An arginine on a surface loop of the target reaches into a cluster of acidic side chains on the binder, with a phenylalanine and a lysine on nearby helices. The target is a response regulator receiver protein from Bacillota, possibly a single domain of it, and the binder is a 120-residue nanobody, numbered sequentially along its chain. Nothing here was measured: structures and outcomes alike are computed.

Target sequence: MTKNIALCGIEEELVSTLEHCGEFRLLRFGDEPERRGDVKLAYFLRDGPPVAFAIVGYPGAKGLTACDYLRTQNRALPILWLCSRREFEPEAKRIGVTFYGTGPPNTEQTIQGILKTIHTRVSEGGTT

Starting nanobody: QVQLQESGGGLVQAGGSLRLSCAASGSNFSIYDMDWDRQAPGKQRELVATISSDGSTIYADSVKGRFTISRDNAKNTVYLQMNSLKPEDTAVYYCNAEVFVGRRWMNDYWGQGTQVTVSS

Predicted starting complex, target first:
Amino acid sequence: MTKNIALCGIEEELVSTLEHCGEFRLLRFGDEPERRGDVKLAYFLRDGPPVAFAIVGYPGAKGLTACDYLRTQNRALPILWLCSRREFEPEAKRIGVTFYGTGPPNTEQTIQGILKTIHTRVSEGGTT
Amino acid sequence: QVQLQESGGGLVQAGGSLRLSCAASGSNFSIYDMDWDRQAPGKQRELVATISSDGSTIYADSVKGRFTISRDNAKNTVYLQMNSLKPEDTAVYYCNAEVFVGRRWMNDYWGQGTQVTVSS
Repeated sequence: MTKNIALCGIEEELVSTLEHCGEFRLLRFGDEPERRGDVKLAYFLRDGPPVAFAIVGYPGAKGLTACDYLRTQNRALPILWLCSRREFEPEAKRIGVTFYGTGPPNTEQTIQGILKTIHTRVSEGGTT
Repeated sequence: QVQLQESGGGLVQAGGSLRLSCAASGSNFSIYDMDWDRQAPGKQRELVATISSDGSTIYADSVKGRFTISRDNAKNTVYLQMNSLKPEDTAVYYCNAEVFVGRRWMNDYWGQGTQVTVSS
């Protein structure tokens, strides 16, 4: 039973790396700078198959806006936000989003942190 | 390149108001995502308010209901209206712009900061 992970604003190189891990089905939203991936994901959450976890890759103010919107549209969705600016961490905690503040999102450390967070949250959602 | 210049800081009594401005240089201001941050002496810099290019706003809990962020794309300017100021609001206030540079990566641009001092 393969769980769906939504990727909102995640660049192609990171998507390819996550795909090579082979454990999840990746659903992509908002690959272009001017498209509202969070809005498209919110519609998908209402009408589409279940999504176990979402990753938001918009940093800064854009990312906070996307995470806040997704949280107002779906209160239960586990969300990981990739953001290099620690100033945003208190607001991420307030809206119930896991903040992952690191350097460039494509480093091996960032990839391993993402996978660990997904495994933790997917395991918790498995009723145990 | 984007250059930001803050203005409007100063000394004000508690309960007073100030309006900060951040003028941005460069084209495409309407697509910038902007925020105000502040740093008090001996403390880490913290987010105050954000305004995205579509006009959506988010505020830190400590300023919600007292501060209003807004933008005027015709003047390439973002504002922070600060009402009901408290001594705890004393800080250097910084403006930040987030600008896409292809491949969805954004550069952060910062102003020099403007001092706000709230006396009791």

That arginine is target R85, and it starts out forming salt bridges with binder D35, D37, E98 and D108. Each step alters the template, meaning the best design so far, and is compared with it.

The first step changes D to G at position 54, in CDR2. Predicted affinity is far lower, and the variant finds no reliable placement on the target. Binder D54 has no steady contact at this stage, so lost contacts do not explain the result. Glycine may make the loop too flexible.

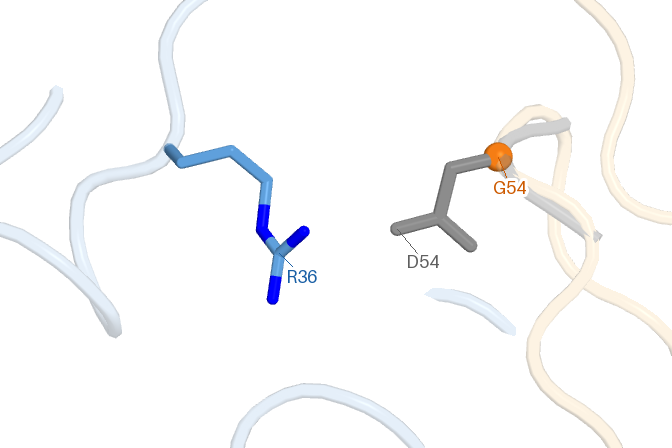
D to G at position 54, overlaid on the template's pose near target R36, with the old side chain gray, the new one orange and target residues blue, as in all close-ups. Here and below, any dashes link polar atoms that lie close in one sampled model; the description keeps to bonds found in a majority of the models.

Next comes E to R at position 98, in CDR3, which the calculation strongly disfavors. The glutamate lies against target G60 and A61, hydrogen-bonds to the A61 backbone and pairs with R85. Arginine would bring positive charge up to R85 and cannot accept that hydrogen bond, a likely reason why no dependable complex emerges.

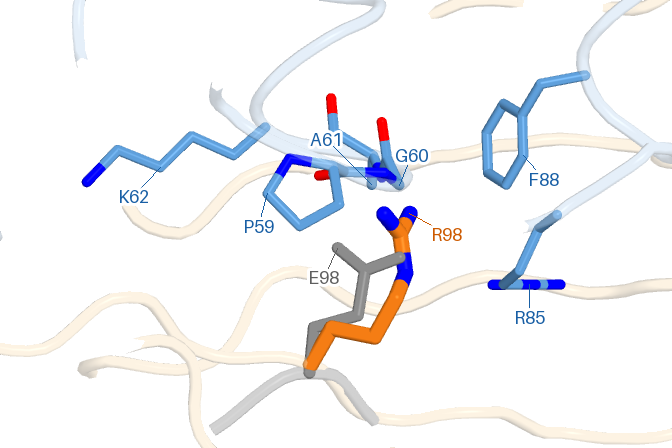
E to R at position 98, overlaid near target G60, A61 and R85.

Changing N to A at position 96 is expected to reduce affinity sharply. This CDR3 asparagine hydrogen-bonds to target R85, which a methyl group cannot do. The binding mode becomes uncertain, suggesting that even a neutral partner of R85 matters.

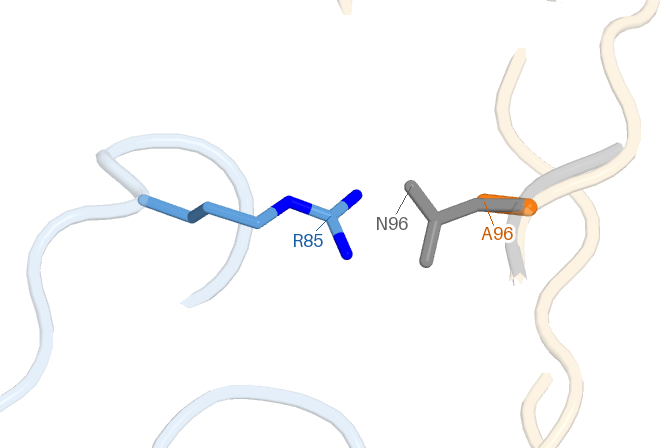
N to A at position 96, overlaid beside target R85.

With R to L at position 104, also in CDR3, the design ranks far lower and has no settled orientation. The arginine hydrogen-bonds to the backbone of target G9 and G30 and rests against G9, I10 and E11. Leucine is shorter and has no side-chain donors, so it probably cannot hold this polar edge.

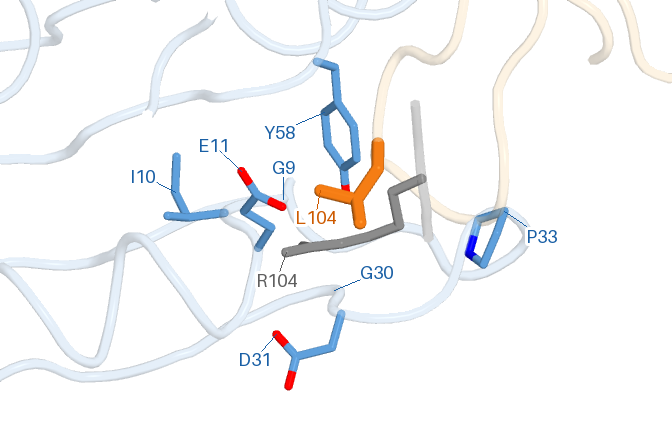
R to L at position 104, overlaid near target G9, I10, E11 and G30.

For D to V at position 35, in CDR1, the predicted effect is positive. A salt bridge with target R85 gives way to light contact with target A61 and F88. Elsewhere, binder R45 stops packing against target E87, and binder W105 leaves target P105. Burying a carboxylate costs it its water, and R85 has other acidic partners, so a small nonpolar group may suit this spot better. The variant becomes the template.

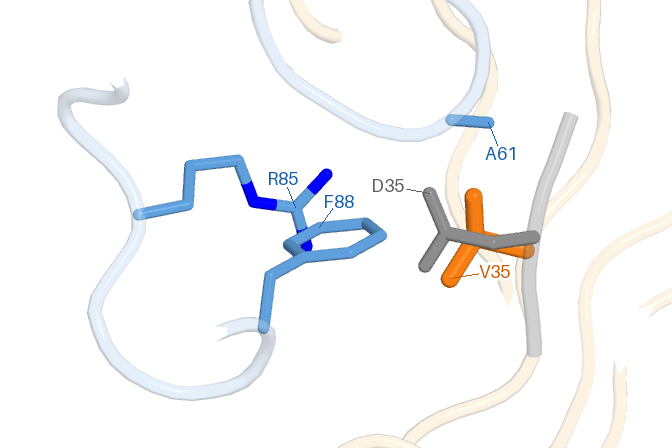
D to V at position 35, with target A61, R85 and F88.

The next substitution, N to I at position 28, gives much lower predicted affinity. This CDR1 asparagine has no steady contact with the target, so the interface does not account for the loss of a credible complex. An effect on loop shape is possible.

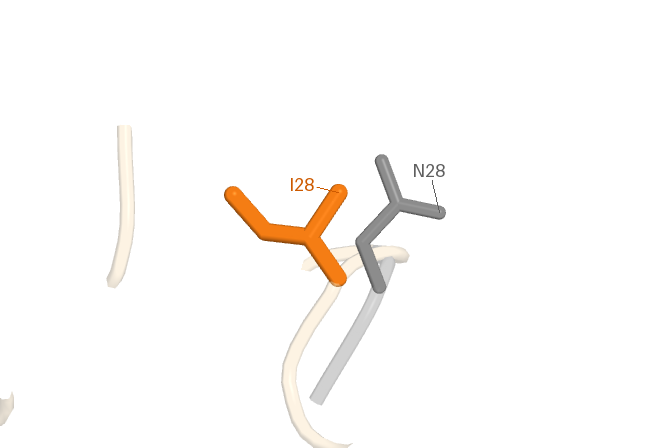
N to I at position 28, overlaid on the template's pose, with no target residue close enough to draw.

One step combines D to S at position 54, I to E at position 58 and F to Y at position 100. The combination ranks far lower, with no reliable docking. In this template, binder D54 forms a salt bridge with target R36, binder I58 packs against target L64, T65 and D68, and binder F100 meets target Y58, P59 and K62. Losing the bridge or placing glutamate near D68 could each be costly, but the effects cannot be separated.

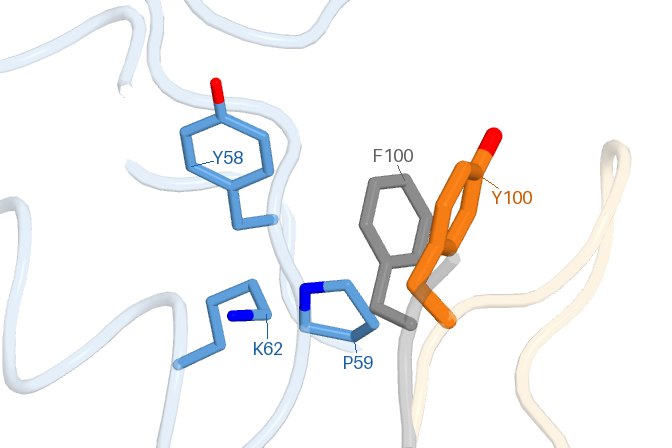
F to Y at position 100, overlaid near target Y58, P59 and K62.

Another joins V to D at position 35, F to W at position 100 and W to L at position 105. It is strongly disfavored by the calculation, and its placement is uncertain. The acid returns beside target A61 and F88, and the ring facing target Y58, P59 and K62 grows, while binder W105 has no steady contact to lose. Undoing the earlier gain at position 35 may contribute, though no substitution is isolated.

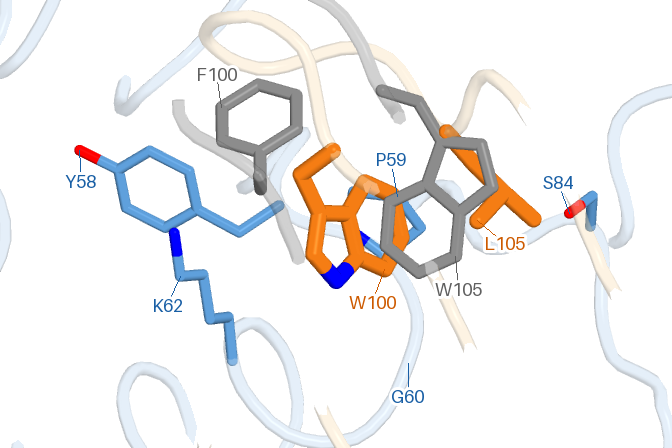
F to W at position 100 and W to L at position 105, with target Y58, P59, G60, K62 and S84.

Taken together, V to D at position 35, F to Y at position 100 and R to G at position 103 are expected to reduce affinity greatly. Binder R103 only grazes target E12, but glycine could loosen CDR3. With the restored aspartate and an added hydroxyl near target P59 also in play, the lack of a dependable complex has no single assignable cause.

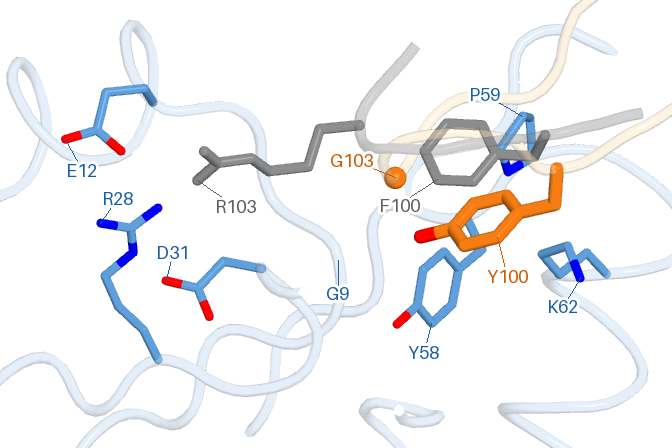
F to Y at position 100 and R to G at position 103, overlaid near target E12, D31, Y58, P59 and K62.

Back in CDR1, D to E at position 33 has a large negative predicted effect. The aspartate lightly touches target A61 and K62, and the variant no longer docks convincingly. Since the charge is unchanged, the extra length may be the difficulty.

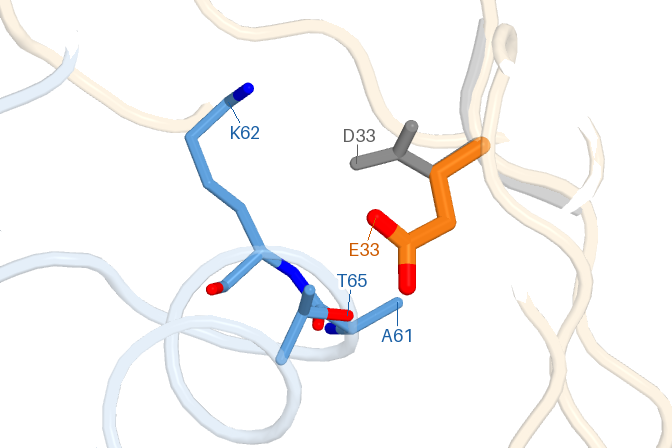
D to E at position 33, overlaid near target A61, K62 and T65.

At the same site, D to V at position 33 ranks far lower, again without a reliable placement. Valine is compact, but it is branched and offers target K62 no charge. The two results suggest that this position needs both shortness and acidity.

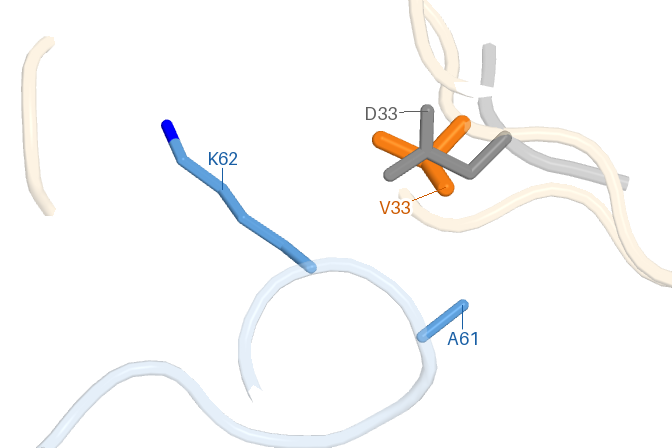
D to V at position 33, with target A61 and K62.

Predicted affinity is far lower for T to W at position 50, in CDR2. The threonine sits directly against target A61. An indole probably cannot fit there without pushing the proteins apart, consistent with the absence of a well-defined complex.

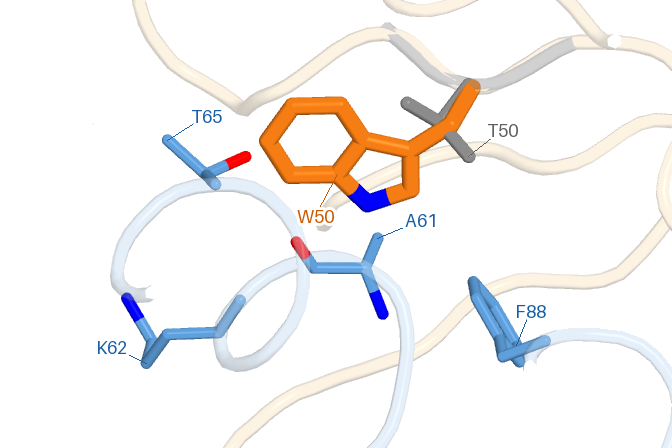
T to W at position 50, overlaid near target A61, K62, T65 and F88.

The following step makes three substitutions in CDR3: F to W at position 100, N to D at position 107 and D to Q at position 108. This set is favored by the calculation. Binder W100 keeps the contacts with target Y58, P59 and K62 and also reaches target P33. Position 107 has no steady contact before or after, and Q108 only brushes target R85, where aspartate formed a salt bridge.

Elsewhere, binder R45 gains a salt bridge with target E87, binder M106 adds packing on target G60, and binder D61 is no longer close to the like charge of target E91. Broader ring packing and less crowding of acids around R85 are both plausible explanations, but neither is tested alone. All three substitutions enter the template.

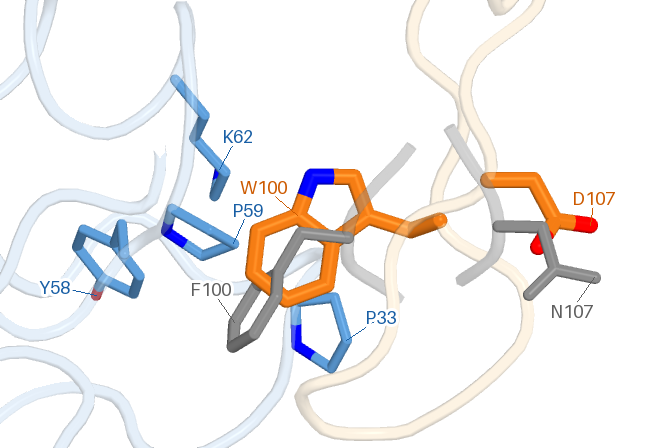
F to W at position 100 and N to D at position 107, with target P33, Y58, P59 and K62.

Substituting M to I at position 106 is expected to reduce affinity. Methionine covers target P59 and G60, whereas isoleucine keeps only P59. A long, flexible chain seems to follow this loop better than a branched one, so methionine stays.

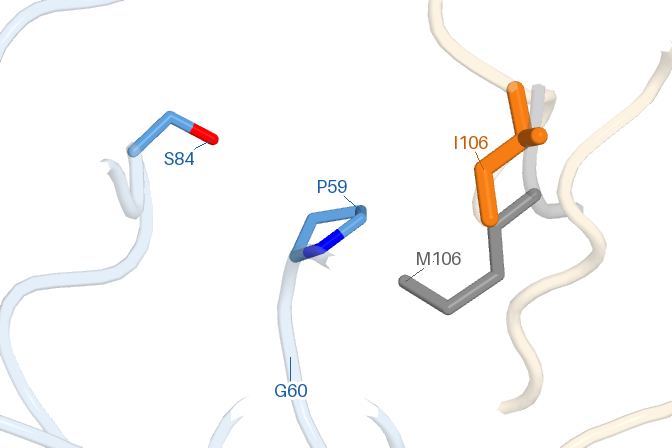
M to I at position 106, with target P59, G60 and S84.

With D to T at position 54, the design ranks lower. The salt bridge with target R36 disappears, threonine makes no steady contact in its place, and binder M106 slips off target G60. Every replacement tried here has ranked lower, even before the bridge appeared, so aspartate may support the CDR2 loop as well as supply charge.

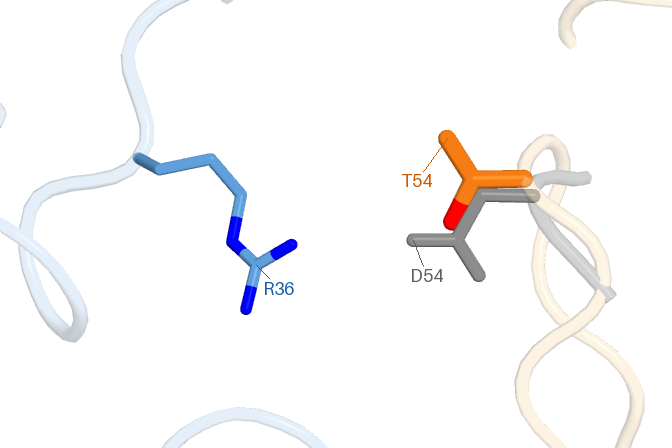
D to T at position 54, with target R36.

The change of S to T at position 52, in CDR2, is expected to enhance affinity. Serine has no steady contact, while threonine packs against target A61 and K62. Binder S53 gains a hydrogen bond to K62, although binder W100 stops packing on that lysine. The added methyl group appears to fill a small gap, and the substitution is kept.

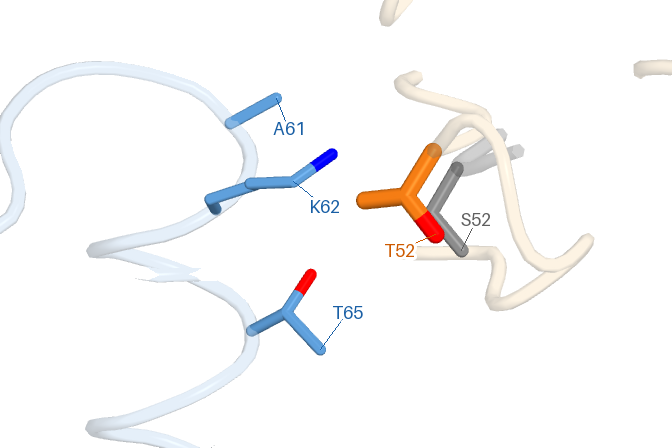
S to T at position 52, with target A61, K62 and T65.

This variant is the best overall, with a confidently modelled interface and far higher predicted affinity than the starting nanobody. It carries V35, T52, W100, D107 and Q108.

Final nanobody: QVQLQESGGGLVQAGGSLRLSCAASGSNFSIYDMVWDRQAPGKQRELVATITSDGSTIYADSVKGRFTISRDNAKNTVYLQMNSLKPEDTAVYYCNAEVWVGRRWMDQYWGQGTQVTVSS

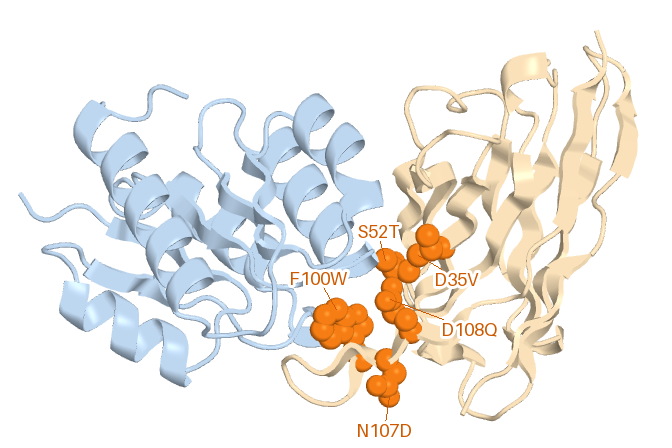
The whole final complex, with the target pale blue, the binder pale orange and side chains that differ from the start as orange spheres.

The predictions favor a binder that meets target R85 with acids at positions 37 and 98 and a hydrogen-bonding asparagine at 96, but places a small nonpolar valine at 35, against target F88. Around target A61 and K62, they favor compact side chains: aspartate at binder position 33 and threonine at 50 and 52. Binder D54 pairs with target R36, and binder I58 covers target L64 and T65. In CDR3, the preferred design has a flexible methionine at 106 over target P59 and G60 and an arginine at 104 beside target E11. It also has tryptophan at 100 against target P33 and P59, though that residue is favored only as part of a set.

The calculations argue against positive charge at binder position 98, bulk at 50, a longer or nonpolar side chain at 33, and the loss of polar groups at 96 or 104. They also caution against treating residues without steady contacts, such as binder N28, as free to change.